# Shaping a minibinder against the YjcQ protein

A methionine projecting from a strand of the YjcQ protein was the landmark of this binding site. In the starting model, a 74-residue minibinder gathered aromatic side chains around it and paired its own first strand with the target's, backbone to backbone.

Target sequence: MSKDDIEVIEYKILKYLYESIKAGHRAALSEVAWHCELFDITRDYWLYIMHDLIERELVSGLKYVDAKDMESVLKVGTFAITQVGREYLKENNLMQKVKSLLGEAFKITLGGVIGRL

Starting binder sequence: DEEIEVFNFTKDGKELTAEEFIEYLRENGAEVMKKYIEALESEELFKRLIRVVAREAGLDPEEVVKEFMAIISQ

Predicted structure:
Amino acid sequence: MSKDDIEVIEYKILKYLYESIKAGHRAALSEVAWHCELFDITRDYWLYIMHDLIERELVSGLKYVDAKDMESVLKVGTFAITQVGREYLKENNLMQKVKSLLGEAFKITLGGVIGRL
Amino acid sequence: DEEIEVFNFTKDGKELTAEEFIEYLRENGAEVMKKYIEALESEELFKRLIRVVAREAGLDPEEVVKEFMAIISQ
């Protein structure tokens, strides 16, 4: 499992959203964009990942549009982790493996980013 | 009443500006516009999207909405 595998990026996004709301901060979509404090990936890969999160209903407030030769991510409501997303973080075997892989270093990173908000 | 926010219009790995997105919709017509309506599950949300993007492009939002809705209704 590598640092930019989809499971790792999804964990980072979902965990960030959950920790942010617990700290009283509703994260903007830009805070988890393809070049954010948590990861640095290509735009096309980010779109692929966001499409997966949206279709699996792990996040709310977004729509993905694939129209001919153009892709769009639109915020149409409250951008937040869903109950399904929280359950996925807590109970999914791959999410648990990612949590172990990232360890305390990621927890410290989240605290630093959220603390600056 | 929630505000629509455009985060990313990406074509061929490149992000489109608001003006380029409006021109893209004009060039591709109802086919693409209907895909946005289907994805948003709301014609009203599509109108809100167009207003936001038209405004960012420096265009009259209501004129662009009227233009695009006429194209869809053909």

Every structure and every verdict on binding described here came from computation, not experiment. Each trial altered the working design, meaning the best binder found up to that point.

## 1. E15→Q

The E15→Q variant gave a gain in predicted affinity. In a binder loop, E15 had formed a salt bridge with target R43, whereas the neutral glutamine only grazed target W34. Elsewhere, binder E3 gained a backbone hydrogen bond to target K75, and binder E5 settled against target A28 and hydrogen-bonded to the backbone of target L29. Binder F7, F9 and T10 lost some packing. The benefit may have come from a resettling of the strand, since the local contacts did not explain it. Q15 was carried forward.

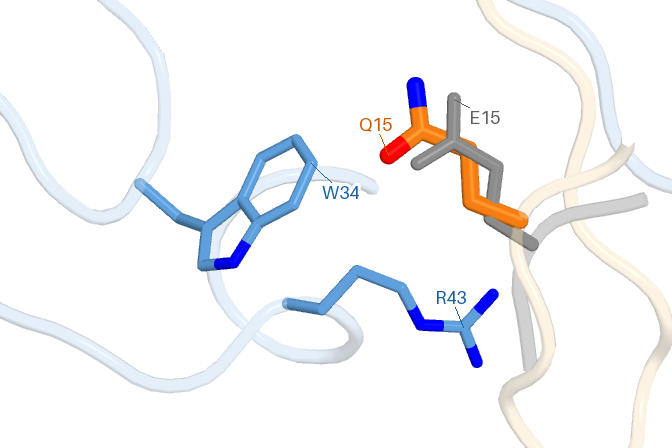
E15→Q beside target W34 and R43, with the old side chain in gray, the new one in orange and target residues in blue. Only one of the repeated predictions is pictured each time, with dashes for its possible hydrogen bonds; the description keeps to bonds found in a majority of the models.

## 2. Y36→K

For the Y36→K variant, modelled binding was far weaker than that of the working design. From the binder's second helix, Y36 had rested on target V65, S72 and L74 and hydrogen-bonded to that serine. With lysine, the binder could not be placed reliably. A flexible, charged chain was probably a poor substitute for a ring on this largely nonpolar surface, and the change was discarded.

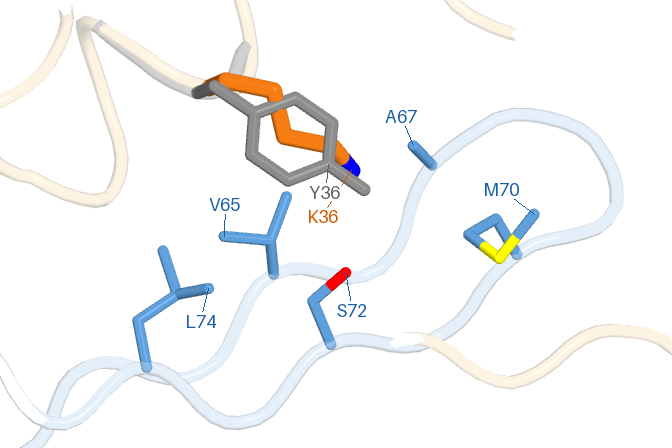
Y36→K laid onto the earlier design's pose, with target V65, A67, M70, S72 and L74.

## 3. E3→H

Once E3→H was made, the binder was expected to grip the target about as tightly as the working design did. Histidine at this loop position gave up the salt bridge to target R26 but kept the backbone hydrogen bond to target K75. The charge pair therefore seemed dispensable, as salt bridges exposed to water often are. E3 stayed.

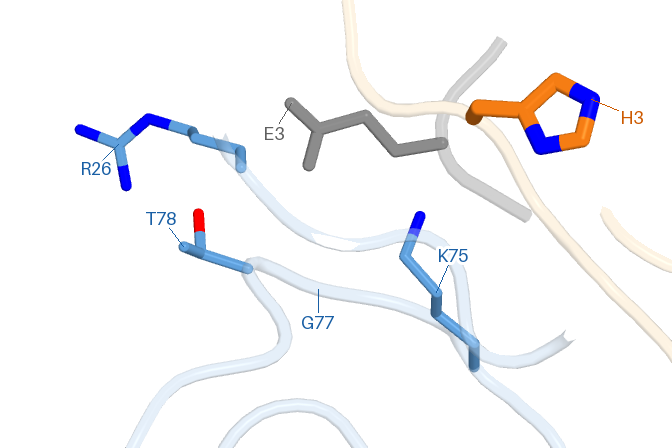
E3→H near target R26, K75, G77 and T78.

## 4. F7→Y and L45→A

Relative to the working design, F7→Y with L45→A made an equivalent predicted binder. On the binder's strand, tyrosine preserved the backbone pairing with target V73 and the packing against target L29 and W34, while exchanging target S30 for W46. In the third helix, binder L45 had only brushed target V76, and alanine made no lasting contact. The site appeared to accommodate the extra hydroxyl, but neither change was kept.

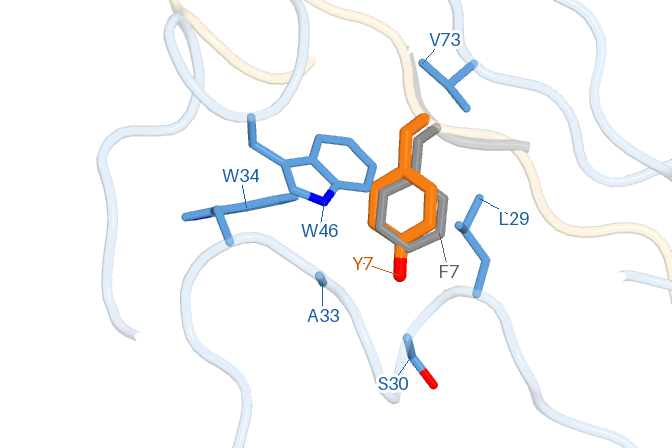
F7→Y among target L29, S30, W34, W46 and V73.

## 5. L49→M

The L49→M variant left predicted affinity level with the working design. Leucine and methionine both reached from the binder's third helix to target L74, suggesting that either nonpolar chain could cover it. L49 was retained.

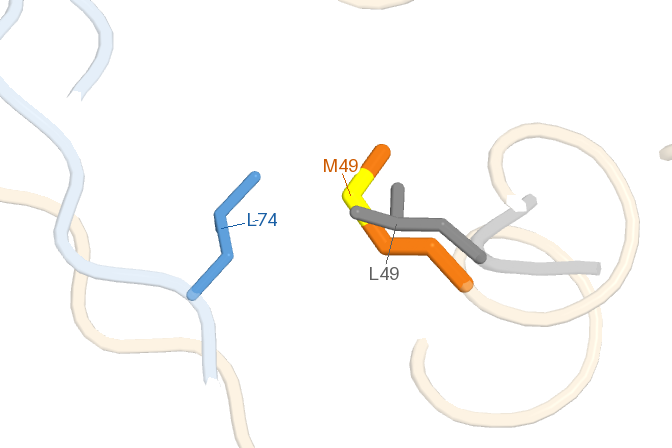
L49→M beside target L74.

## 6. E3→D and Y36→F

With E3→D and Y36→F together, computed binding was weaker than that of the working design. Binder D3 lost the salt bridge to target R26 and scarcely reached target K75. Binder F36, lacking the hydroxyl, lost the hydrogen bond to target S72 and lay against target V65 and A67, away from L74. Binder E5 also shed several interactions. Either change could have been responsible, and the pair was rejected.

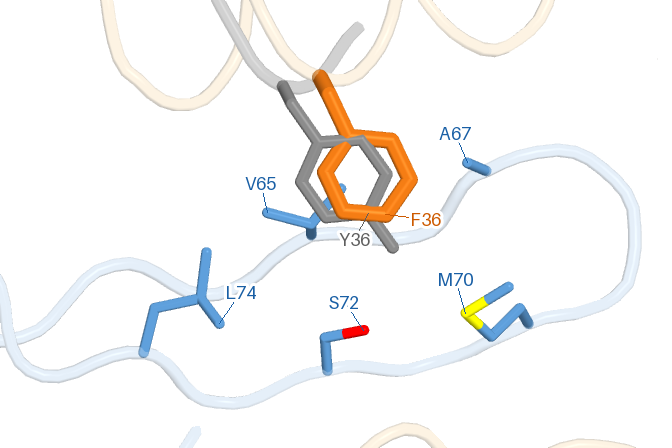
Y36→F with target V65, A67, M70, S72 and L74.

## 7. E5→Y and A39→P

After E5→Y and A39→P, the binder was predicted to hold the target far more loosely than the working design did. Binder E5 had touched target A28, hydrogen-bonded to the backbone of target L29, and held target K75 through both backbone pairing and a salt bridge. Binder A39 had rested on target V65. No dependable bound arrangement emerged for the variant. Tyrosine may have disrupted the polar network, or proline, which lacks a backbone NH, may have distorted the second helix. Both were dropped.

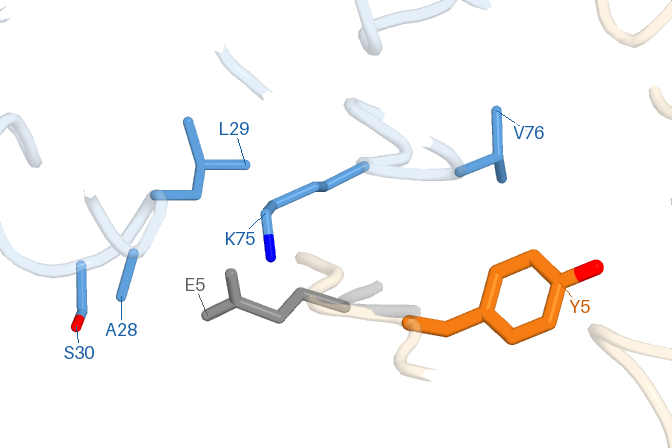
E5→Y laid onto the earlier design's pose, with target A28, L29, S30, K75 and V76.

## 8. E3→D and F7→M

Compared with the working design, E3→D with F7→M made a better predicted binder. This time binder D3 kept both the salt bridge to target R26 and the backbone hydrogen bond to target K75. Binder M7 remained paired with target V73 and in contact with target L29 and W34, trading S30 for W46. A flexible, sulfur-containing chain may fit well against these tryptophans, although tyrosine had reached the same residues without a gain. Neither change could be credited alone, and both entered the working design.

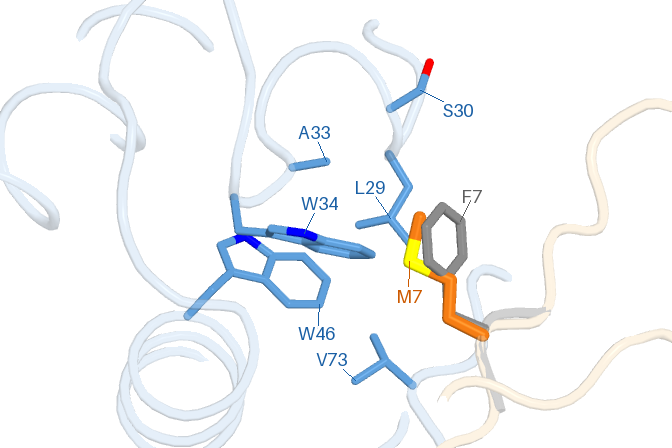
F7→M among target L29, S30, W34, W46 and V73.

## 9. E5→D

The E5→D variant brought a loss in predicted affinity. Aspartate preserved the charge and the backbone pairing with target K75, but no longer touched target L29 or hydrogen-bonded to its backbone. Nearby, binder D3 and N8 lost hydrogen bonds and binder F9 left target W46, while new contacts from binder F21 and Y24 did not compensate. Being one methylene shorter, aspartate probably lacked the necessary reach. E5 was retained.

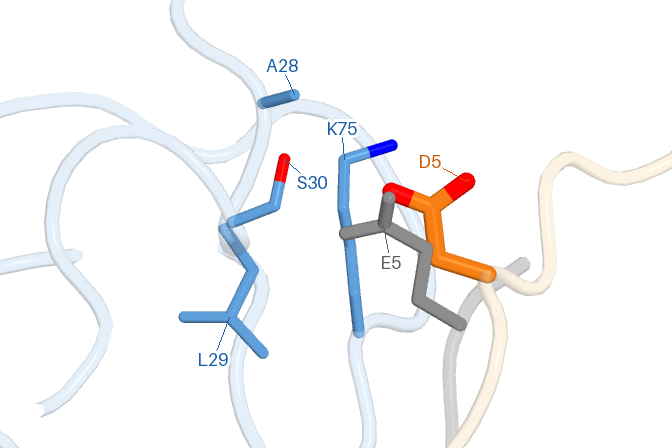
E5→D near target A28, L29, S30 and K75.

## 10. S73→A

For S73→A, modelled binding was on par with that of the working design. This position in the binder's fourth helix made no persistent contact with the target as either serine or alanine, consistent with the neutral outcome. The change was not adopted.

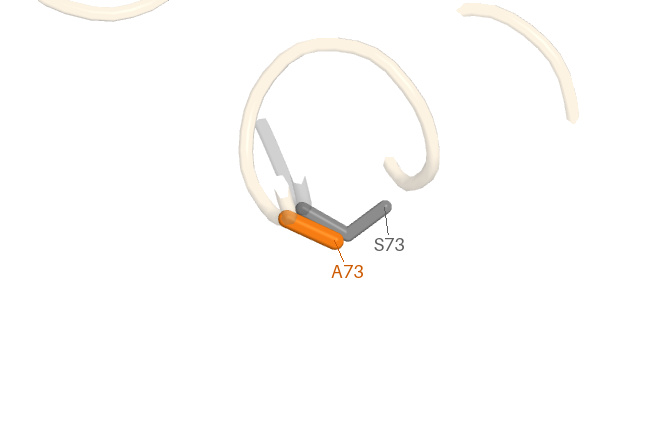
S73→A, with no target residue close enough to be drawn.

## 11. N8→F and L45→M

With N8→F and L45→M in place, the expected grip was about as tight as the working design's. On the binder's strand, phenylalanine replaced a hydrogen bond to target S72 with packing against target S72 and L74. Binder M45 reached target V76, where leucine had made no stable contact. The added nonpolar contact may simply have offset the lost hydrogen bond. Neither change was carried forward.

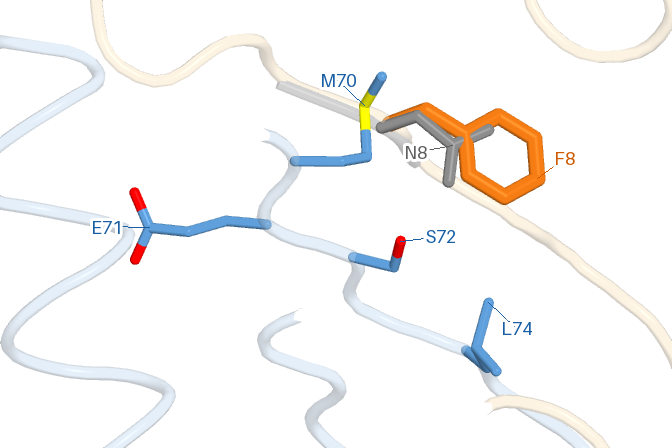
N8→F alongside target M70, E71, S72 and L74.

## 12. L40→E

Relative to the working design, L40→E made a far poorer predicted binder. At the end of the binder's second helix, L40 had covered target L74 and V76, and with glutamate no trustworthy pose was found. A carboxylate pressed against these nonpolar residues would lose water without gaining a partner, which plausibly explained the outcome. L40 stayed.

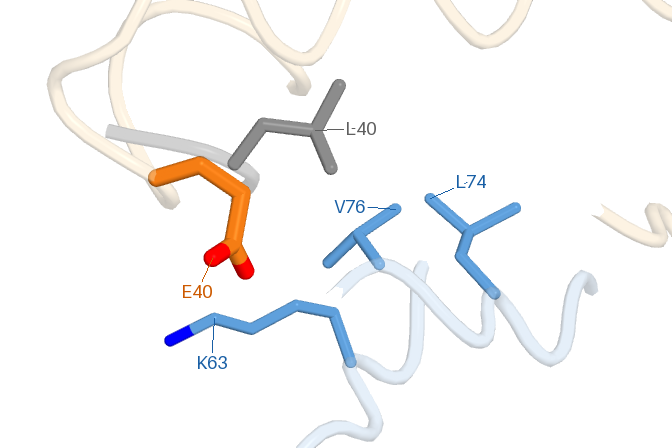
L40→E laid onto the earlier design's pose, with target K63, L74 and V76.

## 13. V6→A and A39→V

The variant combining V6→A and A39→V matched the working design in predicted affinity. Shortening binder V6 reduced its packing on target L74 to a glancing touch. Enlarging binder A39 did the reverse, turning marginal contacts into packing against target K63 and V65. The effects may have cancelled, or both may have been small. The working design was unchanged.

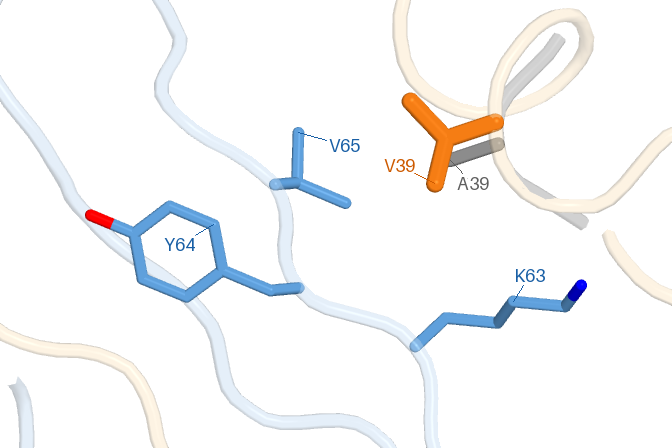
A39→V facing target K63, Y64 and V65.

## 14. E5→A and F9→Y

When E5→A and F9→Y were combined, computed binding was weaker than that of the working design. Binder A5 retained only the backbone pairing with target K75. Binder Y9 stayed paired with target E71 and lay against target W34, R43 and L47, but lost W46. The missing link to target L29 echoed trial 9 and pointed toward position 5, though the tyrosine could also have contributed. Both changes were rejected.

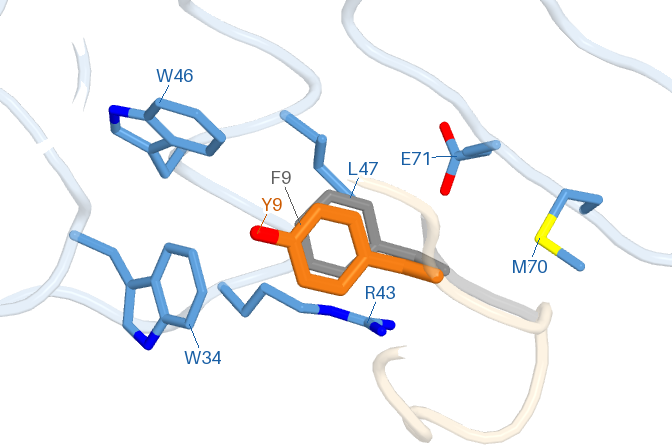
F9→Y among target W34, R43, W46, L47 and E71.

## 15. Y36→H and L40→G

Once Y36→H and L40→G were made, the binder was expected to grip more loosely than the working design. Binder H36 kept the hydrogen bond to target S72 and the contact with target V65, but covered less of the surface. Binder G40, having no side chain, lost hold of target L74 and V76. Thinner packing along the second helix was a likely cause, although it could not be apportioned between the changes. Neither was kept.

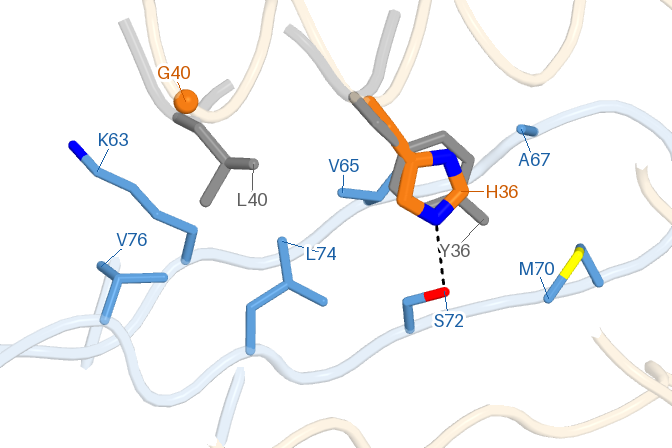
Y36→H and L40→G opposite target V65, A67, S72, L74 and V76.

## 16. M7→F and L40→I

Against the working design, M7→F with L40→I made an equivalent predicted binder. The restored phenylalanine kept all of methionine's partners and added target S30, while binder I40 touched target L74 but not V76. This result cautioned against attributing the gain in trial 8 to methionine alone. Binder M7 and L40 remained.

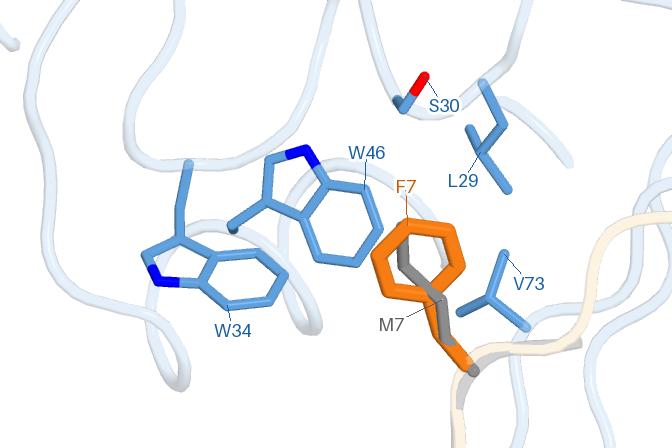
M7→F among target L29, S30, W34, W46 and V73.

## 17. K35→Q

The K35→Q variant showed parity in predicted affinity. Both side chains leaned from the binder's second helix onto target A67, so the contact probably depended on their methylene groups more than on charge. K35 was retained.

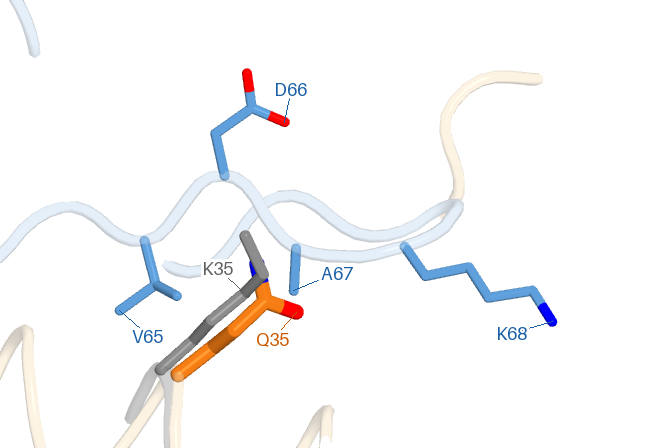
K35→Q beside target V65, D66, A67 and K68.

## The resulting design and the preferences of the site

The best design overall was that of trial 8, carrying E3→D, F7→M and E15→Q. It was predicted to bind better than the starting design, and its interface was modelled with confidence.

Final binder sequence: DEDIEVMNFTKDGKQLTAEEFIEYLRENGAEVMKKYIEALESEELFKRLIRVVAREAGLDPEEVVKEFMAIISQ

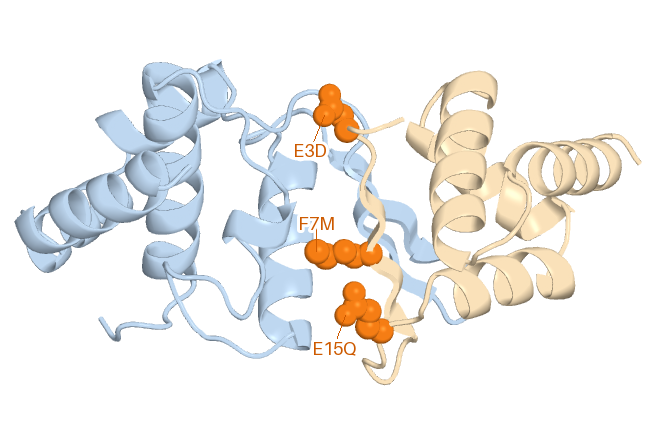
The whole final complex, with the target in pale blue, the binder in pale orange and the side chains that differ from the start as orange spheres.

The predictions favored a binder strand whose positions 5, 7 and 9 paired with the backbone of target K75, V73 and E71. Position 5 did best with glutamate, apparently because it could reach the backbone of target L29. Position 7 accepted methionine or an aromatic ring against target L29, W34 and W46, and phenylalanine at position 9 shared those tryptophans. In the loops, glutamine was preferred to glutamate at position 15, and the salt bridge from position 3 appeared optional.

On the binder's second helix, the predictions favored tyrosine at position 36, combining broad packing with a hydrogen bond to target S72, and leucine or isoleucine at position 40 over target L74. Binder L16 and Y24 flanked target M70, and binder K11 bridged to target D66, but these were never varied. Binder positions 35, 49 and 73 tolerated mild substitutions without benefit. The clearest things to avoid were lysine at 36, glutamate at 40 and a shortened side chain at 5. Glycine at 40, proline at 39 and tyrosine at 5 were also suspect, although each was tested only alongside another change.